# A helical minibinder against EthD

The starting design is a 72-residue minibinder that lays its first two helices, and the loop between them, against a mostly helical face of the ethyl tert-butyl ether degradation protein EthD from Sphingomonadaceae. All structures and binding outcomes here are computed predictions, with no experimental measurements behind them.

Target sequence: MLKIVVLMKKKAGMSRADFIDHYENVHSVLGRKYLGHLFLNYVRNYPQGPMLPGGAGESSTPYDCITEIWLRDEAALNEMRAIIARPDVSAVLKADEQLFQDKAESHFLIVEEHRDG

Starting binder sequence: SRDLLDKRVKFAARLDLSEKELREFAEALVEVYIYLAEAAGREVTDEDIRRFRRAAREKIDDVIEERRRRAA

In silico complex, binder last:
């Protein structure tokens, strides 16, 4: 199993509520349309604040969403890369990403996962 | 359907999107409509798609034209 973690910063000037609404109702739907058959898990985590509420609180993280995507194996990752590289798919997904996220401050990461057990 | 379109266009009108971005948003809504309708078990005909695309483009064009009038 492979895991992708997306550290996503919202577009400047966009409210948190508008960012969540767009991601849940538009961008994640497009993601499922093109890539959902590869996903074992697709979770968007919107930070609500620090675990320890006594810390200065206004910004405990620069990111507005931490997205988790699970893929079965490296073949699924290669297929995902191939689908995203298709000009028709790339045009739709990249255009939508520009509407609601700051791509310069966002990171799409393949992670080395270590688990207990 | 019409509820999806009305809600999403009203949302888009509040955002600081360029005219190009608004048009891209309209096209993205077509793909969302198709996927959600099919996921709900509904058959989506070519005529349904053409009707939705036309409506989405028209509503986004209205947003663009109103912005142009206010800027003039």
């Amino acid at each position: 199993m492979l895991k992708i973690v997306v550290l996503m910063k919202k577009k400047a000037g966009m409210s948190r509520a508008d960012f969540i609404d767009h991601y849940e109702n538009v961008h994640s739907v497009l993601g499922r349309k093109y890539l959902g058959h590869l996903f074992l898990n697709y979770v968007r985590n919107y930070p609500q604040g620090p675990m320890l509420p006594g810390g200065a609180g206004e910004s405990s993280t620069p990111y507005d969403c931490i997205t988790e995507i699970w893929l079965r194996d490296e073949a699924a990752l290669n297929e995902m890369r191939a689908i995203i590289a298709r000009p028709d798919v790339s045009a739709v997904l990249k255009a939508d990403e520009q509407l609601f996220q700051d791509k310069a401050e966002s990171h799409f990461l393949i992670v080395e996962e270590h688990r207990d057990g | 359907s019409r509820d999806l379109l009305d809600k999403r266009v009203k949302f888009a009108a509040r955002l600081d999107l360029s005219e190009k971005e608004l048009r891209e948003f309209a096209e993205a809504l077509v793909e969302v409509y198709i996927y959600l309708a099919e996921a709900a078990g509904r058959e989506v005909t070519d005529e349904d798609i053409r009707r939705f695309r036309r409506a989405a483009r028209e509503k986004i064009d209205d947003v663009i034209e109103e912005r142009r009038r206010r800027a003039a």

On binder helix 1, Arg8 and Arg14 form salt bridges with target Asp21 and Asp18 respectively, and Phe11 lies between them. The binder's loop reaches target Met14 and Leu99. Helix 2 sets Phe25 against target His22 and Leu99, then runs across the nonpolar patch of target Val26, Val29 and Leu30 to target Lys33.

## The contact faces of the two helices

The first step pairs F11I with V32A. Binder Phe11 rests on target Asp18, Asp21 and His22, while Val32, in helix 2, covers target Val26, Val29 and Leu30. Predicted binding goes down sharply, and the starting design remains the incumbent, the best design so far. No reliable pose emerges, though shrinking side chains on both helices plausibly removes too much packing.

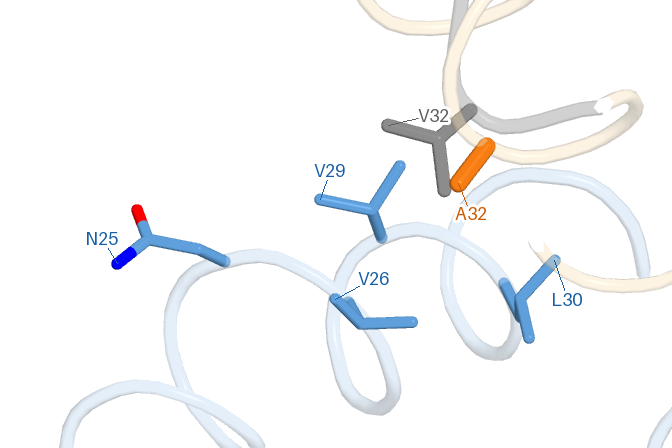
V32A beside target Asn25, Val26, Val29 and Leu30, with the old side chain gray, the new one orange and target residues blue. Dashes in these pictures mark polar contacts in a single prediction; the text counts only contacts that most of the models share.

The next step makes F11I alone, removing the same ring from target Asp18, Asp21 and His22. Modelled binding deteriorates, though less than with the pair, which suggests that V32A added harm. Ile11 keeps only target Asp18, binder Leu15 loses that residue, and binder Glu21 parts from target Lys11 and Leu99. In this setting the smaller side chain seems to unsettle the region around the loop.

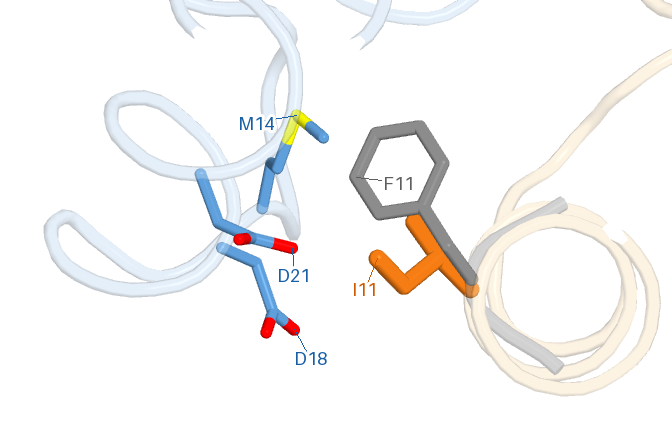
F11I near target Met14, Asp18 and Asp21, with the old binder laid onto the new pose.

R14F replaces the helix 1 arginine that pairs with target Asp18. For this substitution, predicted binding is far lower. The binder cannot be placed with confidence, but a likely cause is that a nonpolar ring offers the carboxylate neither an opposite charge nor a hydrogen bond.

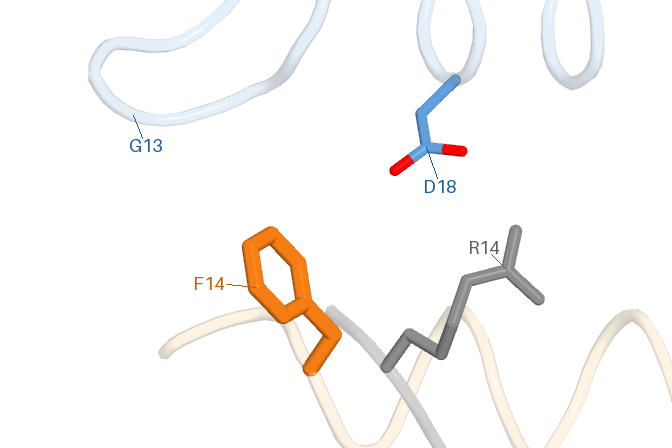
R14F beside target Gly13 and Asp18.

A28H and Y35D come together on helix 2, where Ala28 only grazes target Leu30 and Asp96, and Tyr35 lies across target Val29, Arg32 and Lys33. According to the prediction, the pair makes the binder much worse at holding the target. There is no dependable pose to inspect. Histidine may crowd its site, and aspartate gives up a broad aromatic surface, but their effects cannot be separated.

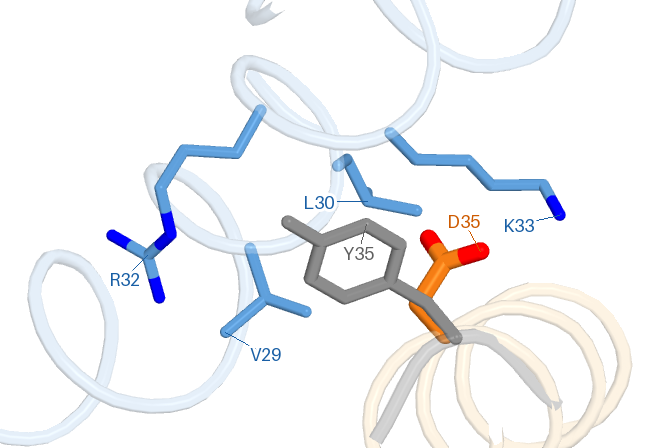
Y35D near target Val29, Leu30, Arg32 and Lys33, with the variant laid onto the earlier design's pose.

The following step combines K7R and A28V. Lys7, on binder helix 1, has no lasting target contact, and binder Ala28 just reaches target Leu30 and Asp96. The pair is worth a look because it improves predicted binding, and both substitutions enter the incumbent. Arg7 still has no steady partner, whereas Val28 settles against target Asp96 and binder Glu31 gains target Val92. The contacts suggest that valine fills spare room, although no variant isolates it.

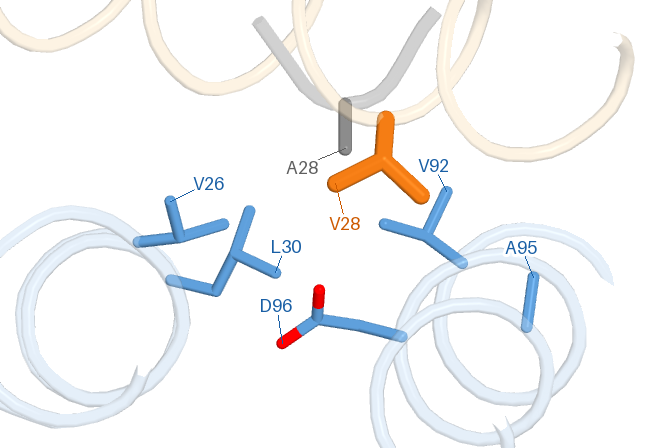
A28V among target Val26, Leu30, Val92, Ala95 and Asp96.

V28Q then replaces that valine where it meets target Asp96. Computed binding goes down steeply, so valine stays. Gln28 still touches target Asp96, but binder Glu31 loses target Val92. A long polar side chain probably fits this largely nonpolar space less well than a compact one.

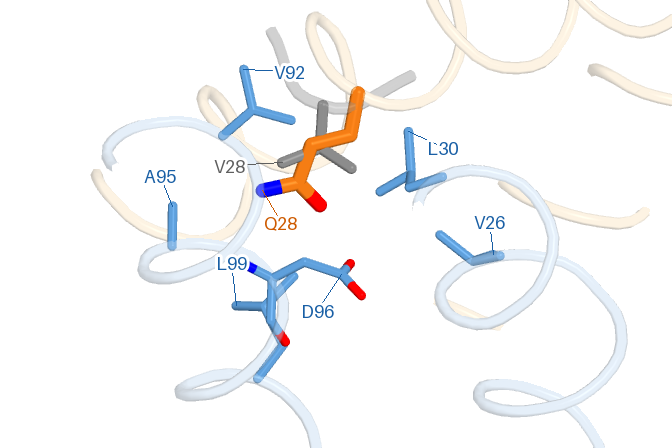
V28Q among target Val26, Leu30, Val92, Ala95, Asp96 and Leu99.

## The salt bridges and the packing between them

E31M changes the helix 2 glutamate that lies against target Val92 and Lys33 and forms a salt bridge with the lysine. Predicted binding deteriorates greatly. Met31 touches only target Lys33, with no charge to pair. Farther off, binder Arg8 gains target Val26, while binder Leu15 and Glu21 lose target Met14 and Lys11 respectively. Glutamate appears to serve twice here, packing with its stem and pairing with its tip.

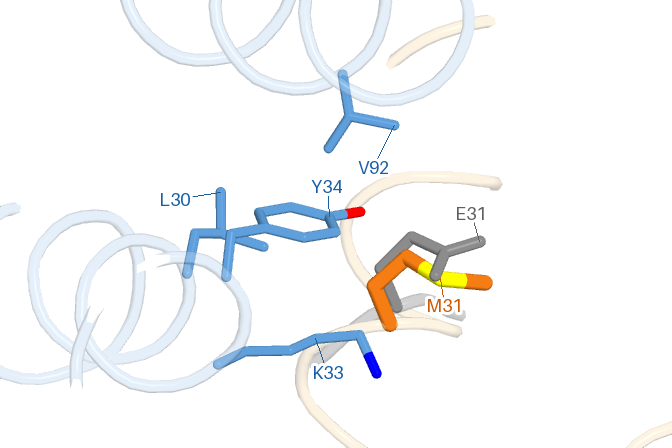
E31M beside target Leu30, Lys33, Tyr34 and Val92.

R8F exchanges the helix 1 arginine that bridges to target Asp21. For R8F, modelled binding is much lower. The ring does find target Asn25 and Val26, but this packing apparently cannot repay the lost charge pair. As at binder position 14, an acidic neighbor seems to prefer arginine to an aromatic ring.

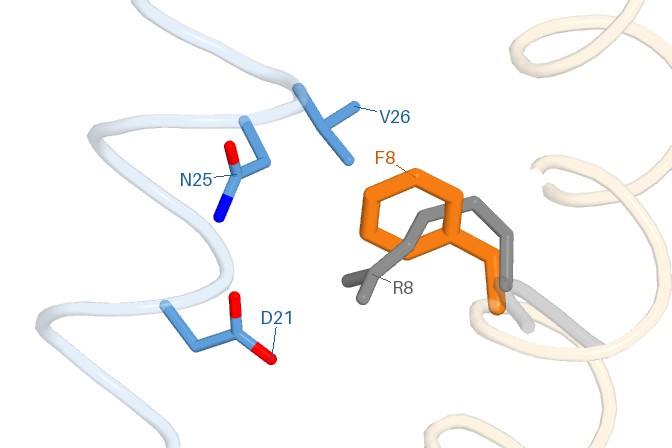
R8F beside target Asp21, Asn25 and Val26.

F11I and V32A return on the incumbent carrying Arg7 and Val28. Here binder Phe11 contacts target Met14, Asp18 and His22, and binder Val32 contacts target Leu30. The prediction again makes the binder far worse at holding the target. Ile11 meets target Asp18 and Asp21, while Ala32 scarcely reaches target Val29 and Leu30. Binder Arg7 gains a salt bridge to target Asp21 and binder Arg8 reaches target Val26, but binder Glu21 loses target Lys11. Thinner nonpolar packing may outweigh the gains, though neither substitution can be blamed alone.

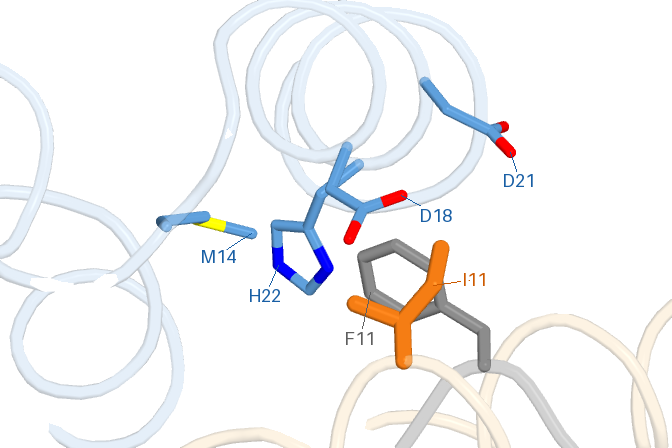
F11I among target Met14, Asp18, Asp21 and His22.

## The loop and the amino terminus

L17V shortens a binder loop residue that leans on target Leu99. The substitution merits attention because it improves predicted binding, and it joins the incumbent. Val17 keeps target Leu99, binder Leu15 shifts from target Met14 to that same leucine, and the salt bridge from binder Glu21 to target Lys11 disappears. The shorter side chain may let the loop close around target Leu99, and that particular bridge seems dispensable.

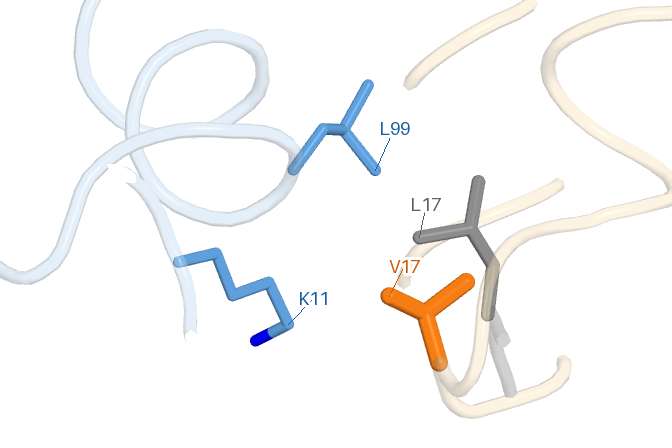
L17V beside target Lys11 and Leu99.

D3E lengthens an acidic residue early in helix 1 that has no steady contact with the target. Predicted binding stays about where it was, and the incumbent stands. Glu3 finds no partner either, as might be expected of a conservative change away from the interface.

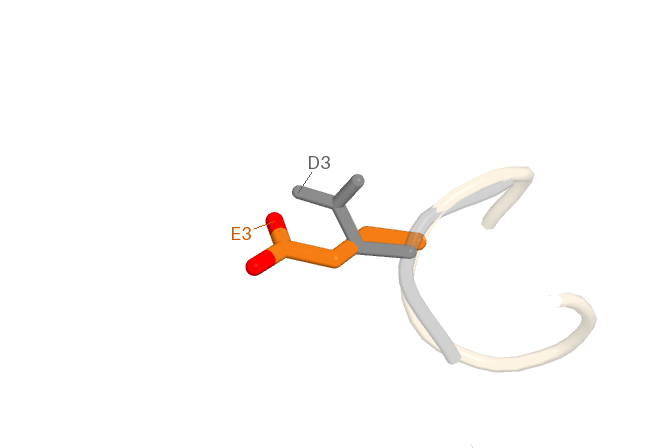
D3E, with no target residue close enough to be drawn.

## The nonpolar patch and the surface around target His22

V32E puts a charge where binder Val32 covers target Val26, Val29 and Leu30. Modelled binding deteriorates severely. Glu32 retains only target Val26, and binder Arg8 trades its salt bridge with target Asp21 for a hydrogen bond to the backbone of target Asn25. The likely cost is stripping water from a carboxylate against a surface that cannot compensate it.

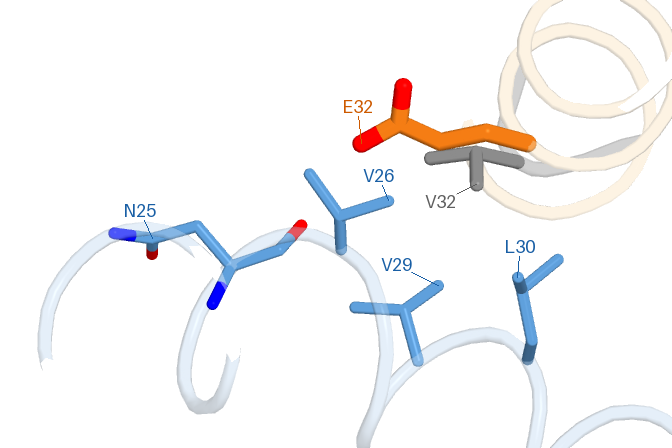
V32E beside target Asn25, Val26, Val29 and Leu30.

R2D and V32A alter binder Arg2, which has no stable target contact, and binder Val32 on the same patch. For this pair, predicted binding is lower. Asp2 stays clear of the target, and Ala32 merely brushes target Val29 and Leu30. Lost packing is the more visible explanation, although the charge reversal on helix 1 may contribute.

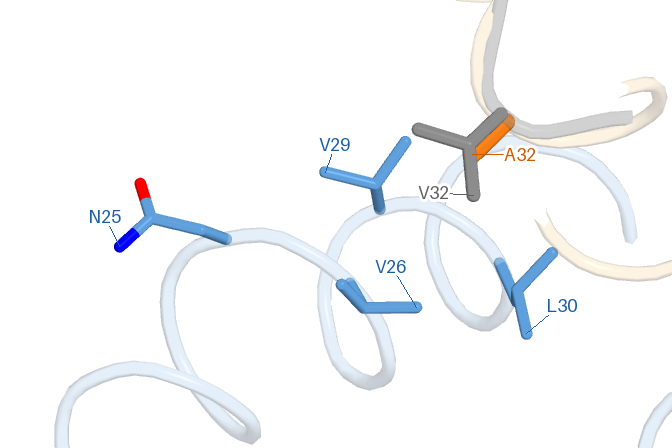
V32A beside target Asn25, Val26, Val29 and Leu30.

F11Q and L36F replace binder Phe11, which touches target Met14, Asp18 and His22, and Leu36 of helix 2, which touches target Val29. According to the prediction, the binder is about as good as before at holding the target, and neither change is kept. Gln11 lies against target His22 and hydrogen-bonds to it, while Phe36 stays on target Val29. A polar bond may stand in for the ring's packing, or the two substitutions may offset each other.

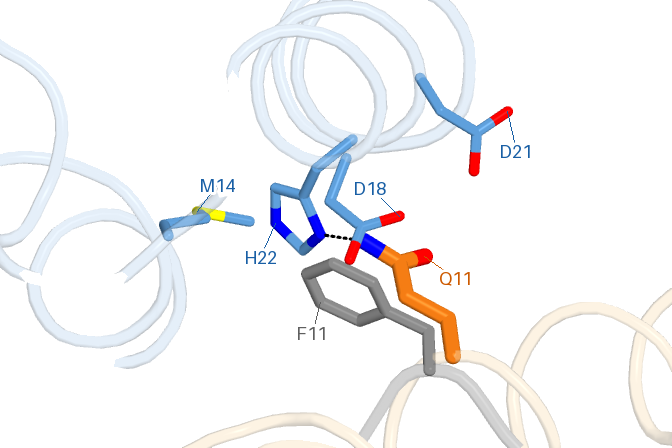
F11Q among target Met14, Asp18, Asp21 and His22.

F25M and E31V both fall on helix 2, where Phe25 sits on target His22 and Leu99, and Glu31 touches target Val92 and pairs with target Lys33. The pair is notable for greatly impairing predicted binding. No trustworthy pose results. Losing the salt bridge would agree with E31M, but exchanging a rigid ring for a flexible chain could also matter.

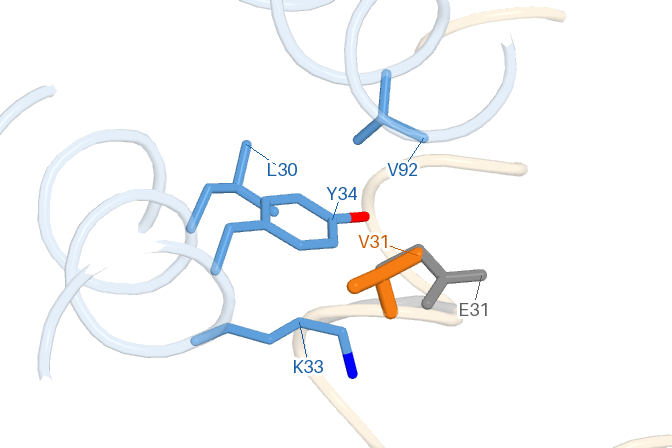
E31V near target Leu30, Lys33, Tyr34 and Val92, with the variant laid onto the earlier design's pose.

F11I is next made alone on the incumbent, whose Phe11 still meets target Met14, Asp18 and His22. Predicted binding goes up, and the substitution is carried forward. Ile11 contacts target Asp18 and Asp21. Binder Arg8 adds a hydrogen bond to the backbone of target Asp21 and rests against target Asn25, while binder Leu15 regains target Met14. The same substitution was unfavorable in the starting design, so its value evidently depends on some combination of K7R, A28V and L17V. These may seat the binder so that a smaller residue lets helix 1 settle closer.

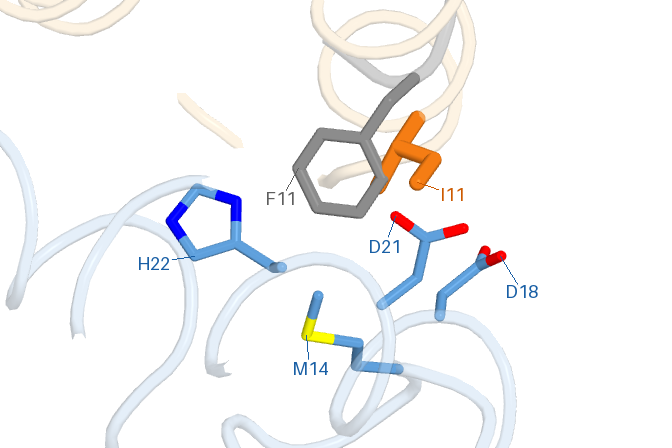
F11I among target Met14, Asp18, Asp21 and His22.

E21Q and V32A change Glu21 of helix 2, now against target Gln98, and binder Val32 on target Val26, Val29 and Leu30. Computed binding deteriorates. Gln21 only skims target Gln98 and Leu99, and Ala32 hardly reaches target Val29 and Leu30. Both sites loosen, so either may account for the decline.

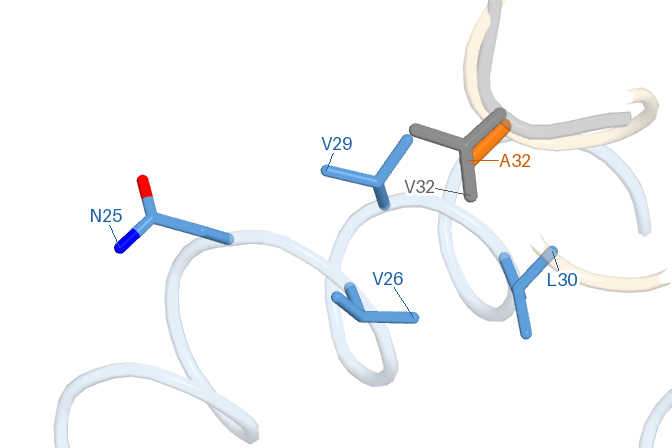
V32A beside target Asn25, Val26, Val29 and Leu30.

V32M places a longer nonpolar side chain where binder Val32 spans target Val26, Val29 and Leu30. For V32M, predicted binding is far lower. Met32 keeps the target's two valines but misses its Leu30. Binder Arg8 loses its backbone hydrogen bond and its contact with target Asn25, and binder Ile11 leaves target Asp21. The extra length probably disturbs the seating of helix 1, suggesting that shape matters here along with nonpolar character.

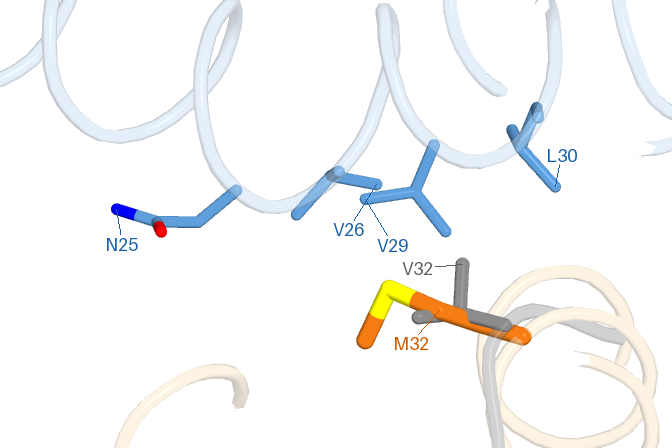
V32M beside target Asn25, Val26, Val29 and Leu30.

## The interface as a whole

The best design carries K7R, F11I, L17V and A28V. It is predicted to bind far better than the starting design, and its interface is modelled with confidence.

Final binder sequence: SRDLLDRRVKIAARLDVSEKELREFAEVLVEVYIYLAEAAGREVTDEDIRRFRRAAREKIDDVIEERRRRAA

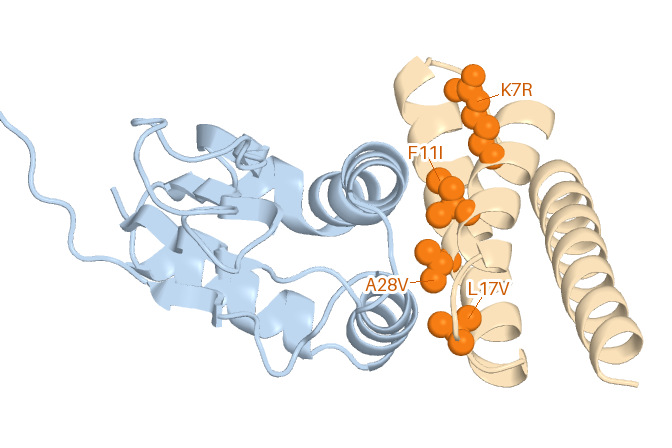
The whole final complex, with the target pale blue, the binder pale orange and the side chains that differ from the start as orange spheres.

The predictions favor compact, branched nonpolar side chains in the middle of helix 2: Val28 against target Leu30, Ala95 and Asp96, and Val32 on target Val26, Val29 and Leu30. Binder Phe25, Tyr35 and Leu36 extend this surface, though none is tested alone. In the loop, valine at 17 is favored, sharing target Leu99 with binder Leu15. Around this core, the predictions favor complementary charges, with binder Arg8, Arg14 and Glu31 facing target Asp21, Asp18 and Lys33 respectively. Binder position 11 depends on its surroundings, preferring phenylalanine at the start and isoleucine once the other retained substitutions are present.

The changes to avoid, on these predictions, are trading those charged residues for nonpolar ones, putting a long polar side chain at binder position 28, and lengthening or charging position 32. Every combination that shrinks position 32 to alanine also fares worse, so valine is the best modelled fit among the residues tried there.